# Supplementary Note: Side-Chain Swaps in an Antibody Fv Modelled against the Ribonuclease P Protein Component

## The starting complex

The target is the protein component of ribonuclease P from Bacillales, part of the enzyme that trims precursor transfer RNAs. The binder is an antibody Fv, one heavy-chain and one light-chain variable domain. All structures and outcomes here are computed; no experiment has yet tested any of these effects.

Target sequence: MQKSLRLRNRADFSRVYRHGKSFANHQFVVYWFRKKEVEQFRVGISVSKKVGNAVVRNRMRRLVKEIVRHHEADLIQHVDLVFIVRKGALNMPYKELERSILHVLRKASLLSSSRR

Starting design: VH: QVQLQQSDAELVKPGASVKISCKASGYTDTYYEMHWAKQKPEQGLEWIGYIDDIDGETKYNEKFKGKATLTADKSSSTAYMQLNSLTSEDSAVYFCKRGLTKHWGQGTTLTVSS VL: DIQMTQSPASLSVSVGETVTITCRASENIDDDLAWYQQKQGKSPQLLVYAGSVLEDGVPSRFSGSGSGTQYSLKINSLQSEDFGSYYCQHEEDSILTFGGGTRLEIK

Folding the sequences together gives this model.
């Protein structure tokens, strides 16, 4: 995922959290904030410390980034998103993680064509 | 817009129990973590704990273990806090707060009096 | 466990004065600090998040600053509606920690 599509600083993460729109399943929480200034979208990924050590958390972060990259064309525009990776995601294969990420995105109406 | 609506003020006798509710409404049905805080008159805020509405996980401030019990009804998007063995020290305003967000309930005043 | 020490506990000041409230953390909290205002009989209202970011709709006379373990809330040219209580708050691993609060009263 390109650097321009990533949330990186504390203030941007906090803004997304503070505005109160969220949805969760057993593997992920997604927070989002609609922002007209964002031309496309930006994605932040936070991994719960309950998931594991820094090596495990970095591997999970890379997996989630790759899944989101494959579905970039399906995301709505003008939005900042943050995924929180929960312990329920630990040891799941890529396909199951992908299904779970798509599930929270659909329930949150963050896909541009929620019915296809 | 997310709103947290708490149950009405309670006047109860020492030794009784009370159950305070916090109903979440907004764009989605889940609130993830619902936090609770206590504020005695003219005093500061104390964190009590949280409940996760997805998996039922709770965490408590050690001070409130045994005093407070947090539960959730996912189907109604309502979190509950039960306070047991009430004394005058439990007289306070109790707030719910949705997770990492800025949203607080309006507060529920509990008065424990004979 | 992270502890938040807020000072002063109370202030008696006049409209038009400048006030600074401080919050110290027992360890580095990496700007994960919010400031709340609480009016009598009301729930807390967010003023500042991430240490220094002003919430939308909050007057510019409010500002947050600091880093690491030391954070401050400043109110320039105090207005009559600014009297009330102020709290800092830190969140880590779903644990909320509040400062002891500062009561701001009219002199």
């Amino acid at each position: 995922m390109q650097k321009s599509l990533r949330l990186r600083n504390r203030a941007d993460f906090s803004r997304v959290y503070r505005h109160g729109k969220s949805f969760a399943n057993h593997q992920f929480v997604v927070y989002w904030f609609r922002k007209k200034e964002v031309e496309q979208f930006r994605v932040g990924i936070s991994v719960s410390k309950k998931v594991g050590n820094a090596v495990v958390r970095n591997r999970m972060r890379r997996l989630v980034k790759e899944i989101v990259r494959h579905h970039e064309a399906d995301l709505i525009q003008h939005v900042d998103l943050v995924f929180i990776v929960r312990k329920g995601a630990l040891n799941m294969p890529y396909k199951e993680l992908e299904r779970s990420i798509l599930h929270v995105l659909r329930k949150a109406s963050l896909l541009s064509s929620s019915r296809r | 817009q997310v709103q947290l609506q708490q149950s009405d003020a309670e006047l109860v006798k020492p030794g009784a129990s009370v159950k305070i509710s916090c109903k979440a409404s907004g764009y989605t049905d889940t609130y993830y973590e619902m936090h609770w805080a206590k504020q005695k008159p003219e005093q500061g805020l104390e964190w009590i704990g949280y409940i996760d509405d997805i998996d039922g996980e709770t965490k408590y401030n050690e001070k409130f273990k045994g005093k407070a019990t947090l539960t959730a009804d996912k189907s109604s998007s309502t979190a509950y806090m039960q306070l047991n063995s009430l004394t005058s020290e439990d007289s306070a305003v109790y707030f719910c707060k949705r997770g990492l967000t800025k949203h607080w309930g309006q507060g529920t005043t509990l008065t424990v009096s004979s | 466990d992270i502890q938040m020490t807020q000072s002063p506990a109370s202030l008696s000041v006049s409209v038009g004065e400048t006030v600074t409230i401080t919050c110290r953390a027992s360890e580095n909290i990496d700007d994960d600090l919010a400031w709340y205002q609480q009016k009598q009989g009301k729930s807390p209202q967010l003023l500042v998040y991430a240490g220094s970011v002003l919430e939308d709709g909050v007057p510019s006379r409010f500002s947050g600053s600091g880093s690491g373990t030391q954070y401050s809330l400043k109110i320039n040219s105090l207005q009559s509606e600014d009297f009330g209580s102020y709290y800092c708050q830190h969140e880590e691993d779903s644990i909320l920690t509040f400062g002891g609060g500062t009561r701001l009263e009219i002199k």

Residues are numbered sequentially along each chain, not by an antibody scheme.

The modelled site is rich in arginine and lysine. The heavy-chain covers the target's strand residues Lys21 to Ala24, along with Val29, Lys50 and Arg86. Its Asp52 and Asp55 form salt bridges with target Arg86, and its Glu57 pairs with target Lys50 and Lys87. The light-chain lies along a target helix: Asp30 and Asp32 pair with Arg10, Tyr49 covers Ser14, Arg15 and Arg18, and Glu92 reaches Lys49. Each mutant below is compared with the reference, the best design so far, which at the outset is the starting design.

## Heavy-chain CDR-H2 and CDR-H3 beside Arg86 and Ser22

The first mutant carries heavy-chain D52T + R98P. It scores level with the reference, which stays in place. Asp52 gives up its salt bridge with target Arg86, and Arg98 its hydrogen bond to target Ser22; neither replacement makes a steady contact. Nearby, heavy-chain Asp29 and Thr30 now rest against target Phe23, and the Thr30 backbone hydrogen-bonds to Ser22, while Ile54 loses His26. The new CDR-H1 contacts may offset what is lost.

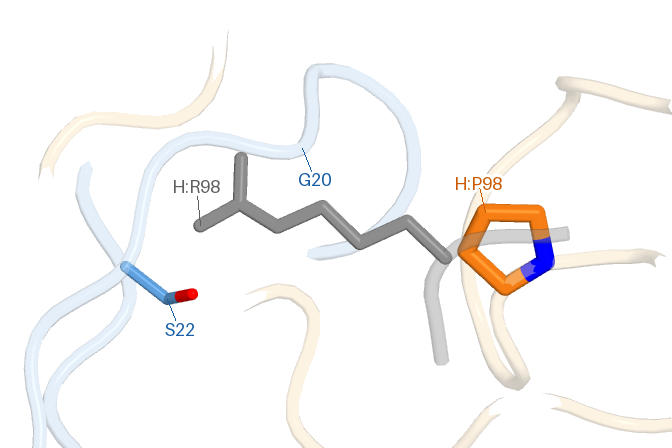
Heavy-chain R98P near target Gly20 and Ser22, with the old side chain in gray, the new one in orange and target residues in blue. In every panel, a dashed line is a polar contact in that particular model; only those that persist from model to model count as bonds in the text.

## Heavy-chain Thr101, light-chain Tyr49 and CDR-L3

The next mutant combines heavy-chain T101Y with light-chain Y49T. It scores far below the reference and is dropped. In the reference, Thr101 in CDR-H3 only grazes target Tyr17, Arg18 and Tyr31, whereas framework Tyr49 lies against Ser14, Arg15 and Arg18 and hydrogen-bonds to Arg15. The mutant yields no bound arrangement that can be trusted, so its contacts cannot be read. Threonine is too small to cover what tyrosine covers, a plausible cost, but the two swaps are not separated.

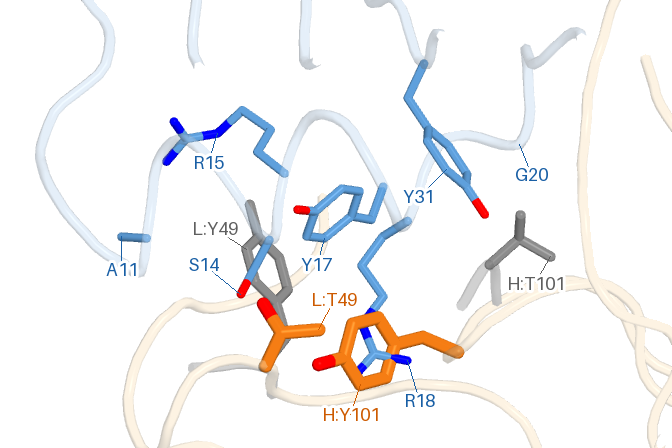
Light-chain Y49T and heavy-chain T101Y laid onto the earlier design's pose, near target Ser14, Arg15, Tyr17 and Arg18.

Light-chain D93Y is a single swap in CDR-L3. Predicted affinity decreases sharply, and the reference is unchanged. Asp93 sits against target Lys49, an acid beside a base, and tyrosine removes that charge. The model finds no reliable placement for the mutant, and one modest contact does not explain so large a drop.

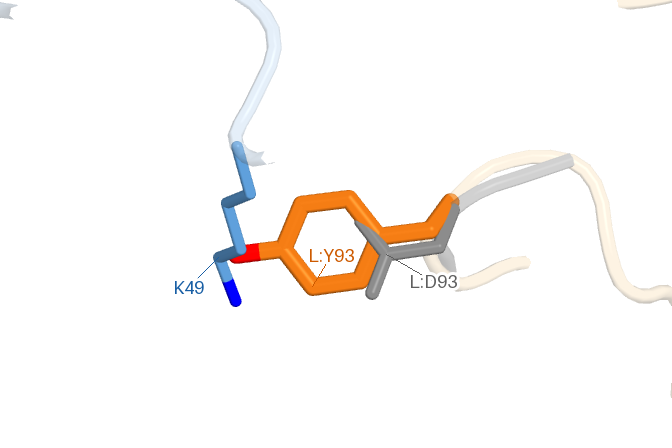
Light-chain D93Y laid onto the earlier design's pose, near target Lys49.

## Heavy-chain Tyr32 and Arg98, with CDR-L1

Heavy-chain Y32W + R98Y is expected to hurt badly, and the reference stands. Tyr32 in CDR-H1 touches target Val29 and Arg86, and Arg98 hydrogen-bonds to Ser22. With both replaced, the predicted complex is no longer dependable. Tryptophan's extra bulk may be hard to house at position 32, though the pairing leaves each swap's share unknown.

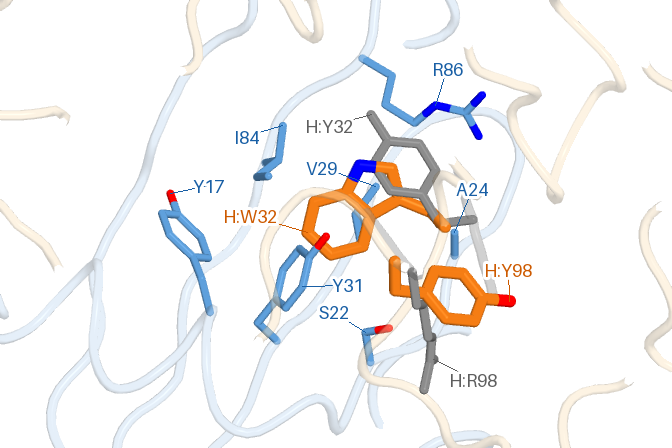
Heavy-chain Y32W and R98Y laid onto the earlier design's pose, near target Ser22, Val29 and Arg86.

Heavy-chain R98L joined with light-chain D31R also scores far below the reference, which is kept. Leucine cannot replace the arginine's hydrogen bond to target Ser22. In CDR-L1, Asp31 lies at the edge of contact with target Arg10, and the swap sets one arginine near another. That repulsion is a likely cost, but again no trustworthy pose emerges to confirm it.

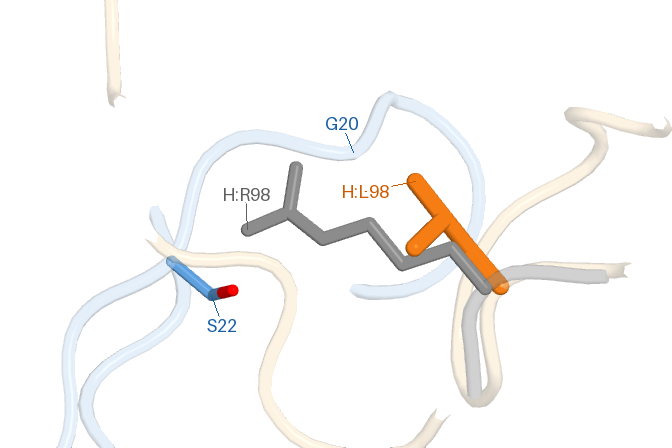
Heavy-chain R98L laid onto the earlier design's pose, near target Gly20 and Ser22.

Heavy-chain Y32H is made alone. It scores above the reference, a plain gain, and becomes the new reference. Histidine is smaller than tyrosine but touches the same two target residues, Val29 and Arg86. The contact pattern therefore does not explain the improvement.

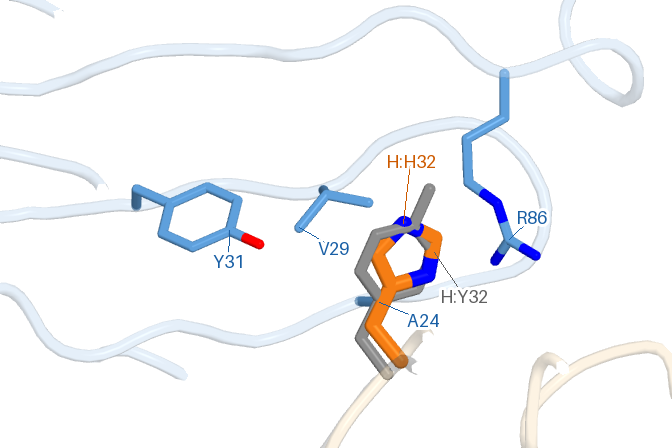
Heavy-chain Y32H near target Ala24, Val29, Tyr31 and Arg86.

## Heavy-chain Ile54 and the light-chain CDR-L2 and CDR-L3

Heavy-chain I54F + light-chain D93Y, built on the His32 design, scores far below it and is not carried forward. Ile54 in CDR-H2 rests against target Ala24, His26 and Arg86, while Asp93 lies against Lys49. The mutant has no credible bound model, so nothing shows how the phenylalanine or the tyrosine would sit, or which of them does the damage.

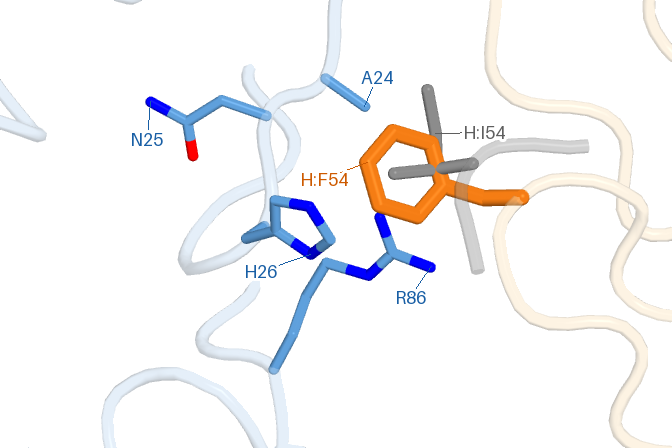
Heavy-chain I54F near target Ala24, Asn25, His26 and Arg86.

Light-chain V53Y + E55L leaves the score essentially where it was, and the reference remains. Both positions are in CDR-L2. Val53 only skims target Ala11 and Arg15, while Tyr53 settles against Ala11. Glu55 trades its hydrogen bond to target His19 for a nonpolar contact between Leu55 and the same residue. Exchanging a polar contact for a greasy one may simply balance out.

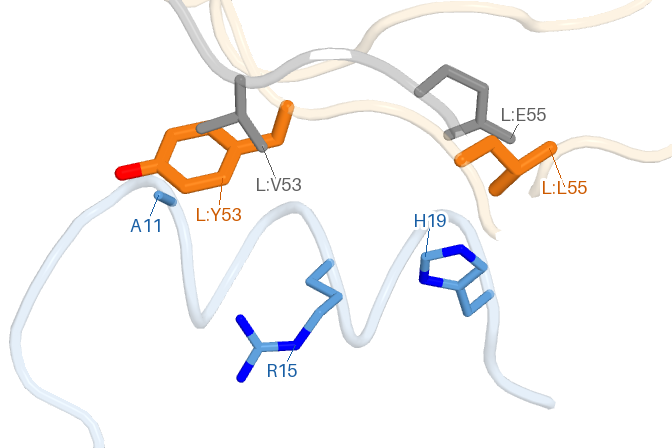
Light-chain V53Y and E55L near target Ala11, Arg15 and His19.

Light-chain D93Y now appears by itself on the His32 design. It ranks on a par with the reference, which does not change. Tyr93 touches target Lys49, as Asp93 does. The same swap falls far below the starting design, so its predicted effect depends on the surrounding sequence, here the residue at heavy-chain position 32.

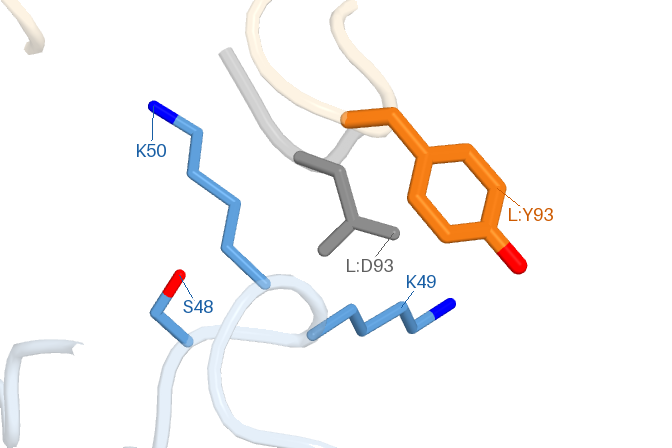
Light-chain D93Y near target Ser48, Lys49 and Lys50.

## The tip of heavy-chain CDR-H3

Heavy-chain K102F + light-chain D93Y scores far above the reference and replaces it. Lys102 hovers near target Arg18 and His19, putting one positive charge close to another. Phe102 instead lies against Arg18 and adds a backbone hydrogen bond to it. Neighboring Thr101 gains contact with target Tyr17 and its own backbone hydrogen bond to Arg18. Light-chain Tyr49 loses its hydrogen bond to Arg15 and its contact with Arg18, and Tyr93 has no steady partner. Since D93Y alone is neutral on this same reference, the gain points to K102F, alone or in concert with Tyr93. Replacing a repelling charge with an aromatic ring is a reasonable explanation.

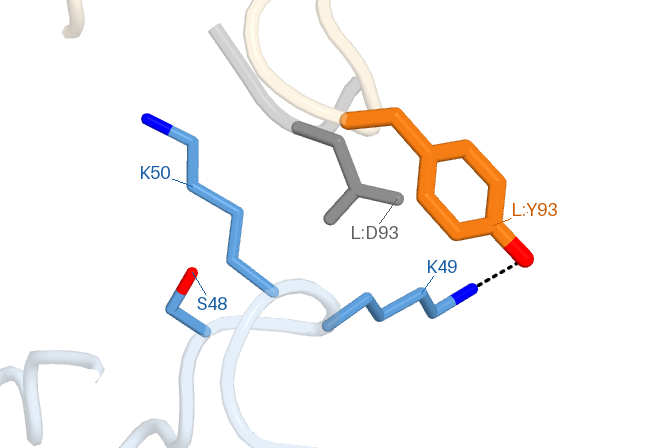
Light-chain D93Y near target Ser48, Lys49 and Lys50.

## Heavy-chain position 54 and light-chain position 32

Heavy-chain I54F + light-chain D32A is expected to help, and this mutant becomes the reference. Phe54 covers target Ala24, Asn25 and His26, where Ile54 touches Ala24, His26 and Arg86. Ala32 in CDR-L1 keeps contact with target Arg10 but gives up the salt bridge. Heavy-chain Tyr31 gains a backbone hydrogen bond to Ser22 and contacts with Ala24 and Val29. In exchange, His32 leaves Val29, Glu33 loses its salt bridge with Lys50, and Arg98 its hydrogen bond to Ser22. The larger aromatic surface at position 54 may contribute, but the two swaps are not tested apart.

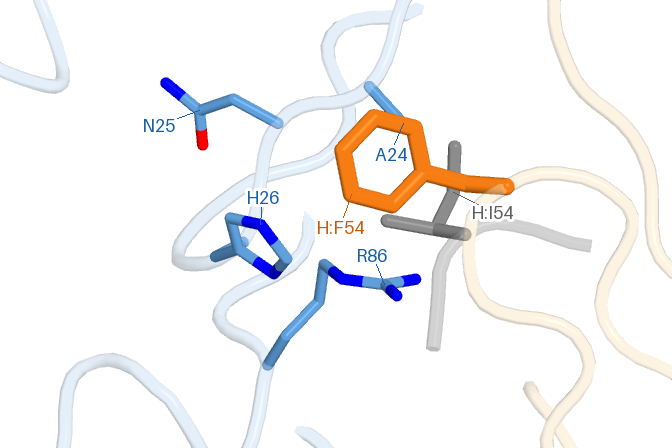
Heavy-chain I54F near target Ala24, Asn25, His26 and Arg86.

## Heavy-chain CDR-H1 and light-chain Tyr93

Heavy-chain D29F + light-chain Y93Q causes a large predicted loss, and the reference holds. Asp29 merely brushes target Lys21 and Ser22. Tyr93, by contrast, now lies against target Val29, Ser48 and Ile84 and hydrogen-bonds to Arg86. Glutamine is polar but has no aromatic ring to cover those residues, which may be costly. No reliable pose is available, and the share due to D29F is unknown.

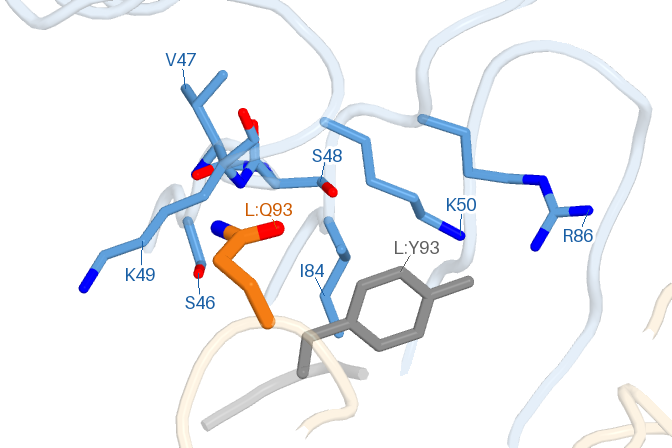
Light-chain Y93Q laid onto the earlier design's pose, near target Ser48, Ile84 and Arg86.

Heavy-chain Y31A + Y50K scores below the reference, by a plain rather than a large margin, and is set aside. Tyr31 lies against target Phe23, Ala24 and Val29 and hydrogen-bonds to Ser22 and Arg86; Ala31 keeps no steady contact. In CDR-H2, Tyr50 hydrogen-bonds to target Lys50, whereas the new lysine puts like charges together. Heavy-chain His32 picks up contact and a hydrogen bond with the target's own Tyr31. Lost aromatic surface and added repulsion could both contribute.

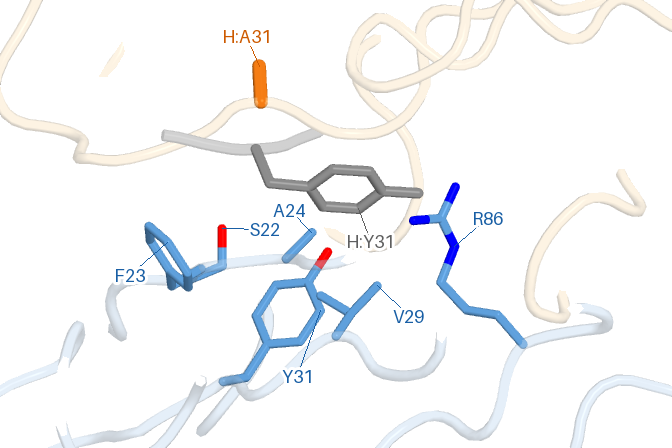
Heavy-chain Y31A near target Ser22, Phe23, Ala24, Val29 and Arg86.

## Light-chain Ala50, heavy-chain Phe102 and heavy-chain Tyr31

Light-chain A50Y, a lone swap in CDR-L2, scores far below the reference and is rejected. Ala50 nestles against target Arg10 and Ala11. Tyr50 keeps both and adds Ser14, so the local contact grows. Across the interface, however, heavy-chain Tyr31 loses its backbone hydrogen bond to Ser22 and its contacts with Ala24 and Val29. The added bulk may disturb how the whole binder sits.

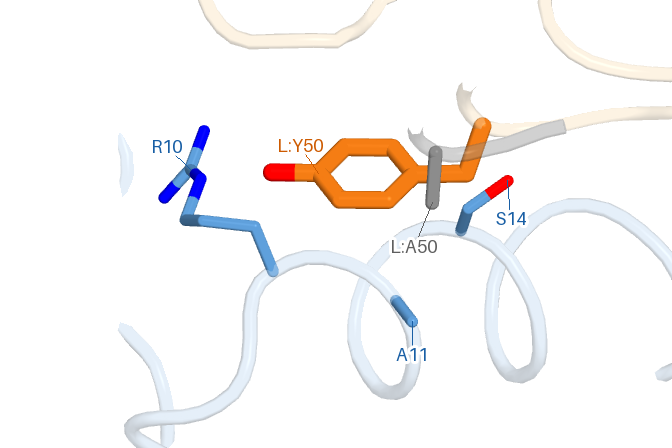
Light-chain A50Y near target Arg10, Ala11 and Ser14.

Heavy-chain F102G + light-chain V53I lowers predicted affinity by a wide margin, and the reference stays. Phe102 covers target Arg18; Gly102, with no side chain, scarcely reaches it. Ile53 gains a firmer contact with Ala11. Light-chain Glu91 forms a new salt bridge with Arg18, but Glu55 loses its own, and Tyr93 loses its hydrogen bond to Arg86. The missing aromatic ring is a likely cause, though V53I is not ruled out.

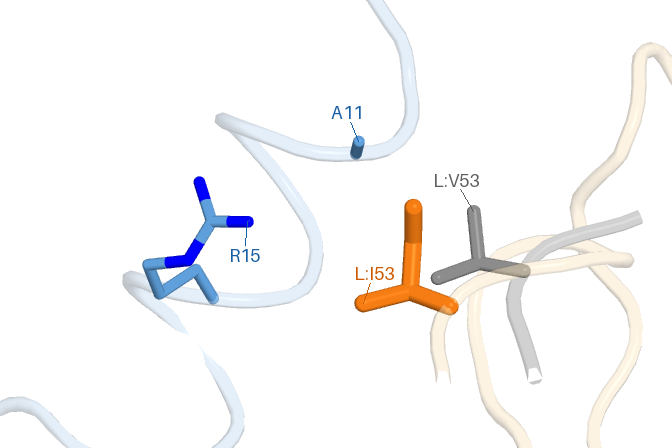
Light-chain V53I near target Ala11 and Arg15.

Heavy-chain Y31W + L100Y fares far worse than the reference and goes no further. Trp31 still touches target Ala24 and Val29, but loses Phe23 and the hydrogen bonds to Ser22 and Arg86. In CDR-H3, Leu100 touches target Tyr17 and Tyr31, while Tyr100 touches Tyr17 and Ile84. Light-chain Tyr93 loses Ile84 and Arg86. Tryptophan keeps the aromatic character but not the full set of contacts, which may explain part of the fall.

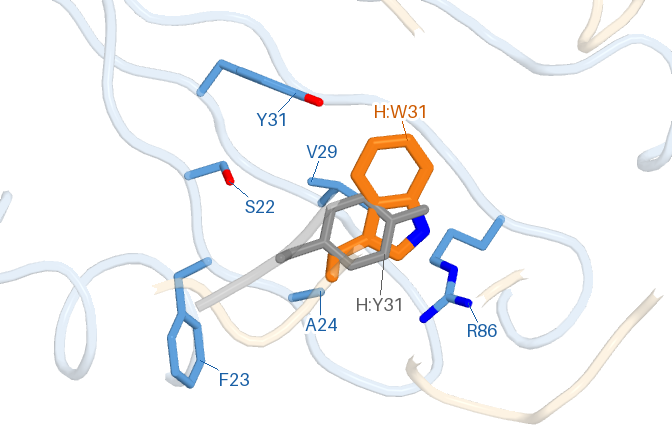
Heavy-chain Y31W near target Ser22, Phe23, Ala24, Val29 and Arg86.

Heavy-chain Y31N + light-chain A50P is likewise expected to hurt severely, so the reference is retained. Asn31 touches only target Ala24. Pro50 keeps Ala50's contacts with Arg10 and Ala11. Heavy-chain Glu33 gains a salt bridge with target Lys50, but light-chain Tyr49 loses its hydrogen bond to Arg15. A small polar side chain cannot cover what Tyr31 covers, a probable cost, although A50P may add its own.

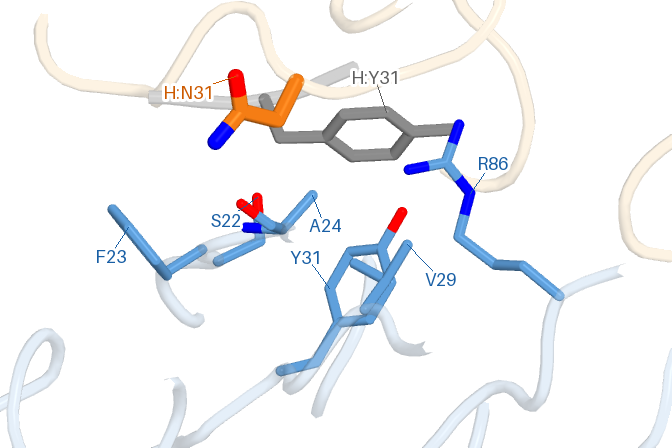
Heavy-chain Y31N near target Ser22, Phe23, Ala24, Val29 and Arg86.

## The finished design

The best design overall is the I54F + D32A mutant, which also carries heavy-chain Y32H and K102F and light-chain D93Y. It scores far above the starting design.

Final design: VH: QVQLQQSDAELVKPGASVKISCKASGYTDTYHEMHWAKQKPEQGLEWIGYIDDFDGETKYNEKFKGKATLTADKSSSTAYMQLNSLTSEDSAVYFCKRGLTFHWGQGTTLTVSS VL: DIQMTQSPASLSVSVGETVTITCRASENIDDALAWYQQKQGKSPQLLVYAGSVLEDGVPSRFSGSGSGTQYSLKINSLQSEDFGSYYCQHEEYSILTFGGGTRLEIK

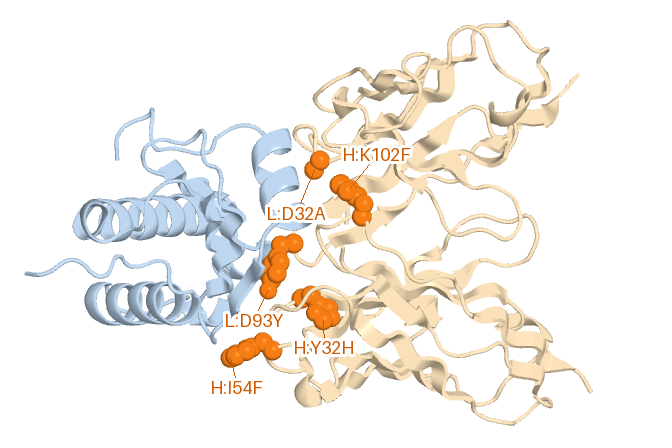
The whole final complex, with the target in pale blue, the binder in pale orange and the side chains that differ from the start as orange spheres.

## What this target wants from a binder

The predictions favor an aromatic side chain beside target Arg18. Heavy-chain Phe102 fills that role; lysine there scores lower, and glycine does too, though only in a paired test. They also favor keeping heavy-chain Tyr31 over Ser22 to Ala24, Val29 and Arg86. Alanine, tryptophan and asparagine all lose, but always beside a second swap.

Other preferences depend on context. Heavy-chain Phe54 suits the Ala24 to His26 stretch in the final design, yet fails in an earlier pairing. Light-chain Tyr93 is harmful on the starting design, neutral after Y32H, and well engaged at the end. Heavy-chain His32 is favored over tyrosine for reasons the contacts do not reveal.

Acidic side chains suit the basic surface: in the final model, heavy-chain Asp52, Asp55 and Glu57 and light-chain Glu27, Asp30 and Glu55 all form salt bridges. Not every acid is indispensable, since D52T and D32A each occur in a mutant that holds level or improves.

The predictions advise against bulk at light-chain position 50, where tyrosine alone is very costly, and they give reason for caution about new positive charge near the target's arginines and lysines. Light-chain Tyr49 looks worth keeping, though its replacement is tested only in a pair. The heavy-chain Arg98 hydrogen bond to Ser22 seems dispensable, as the final design does without it.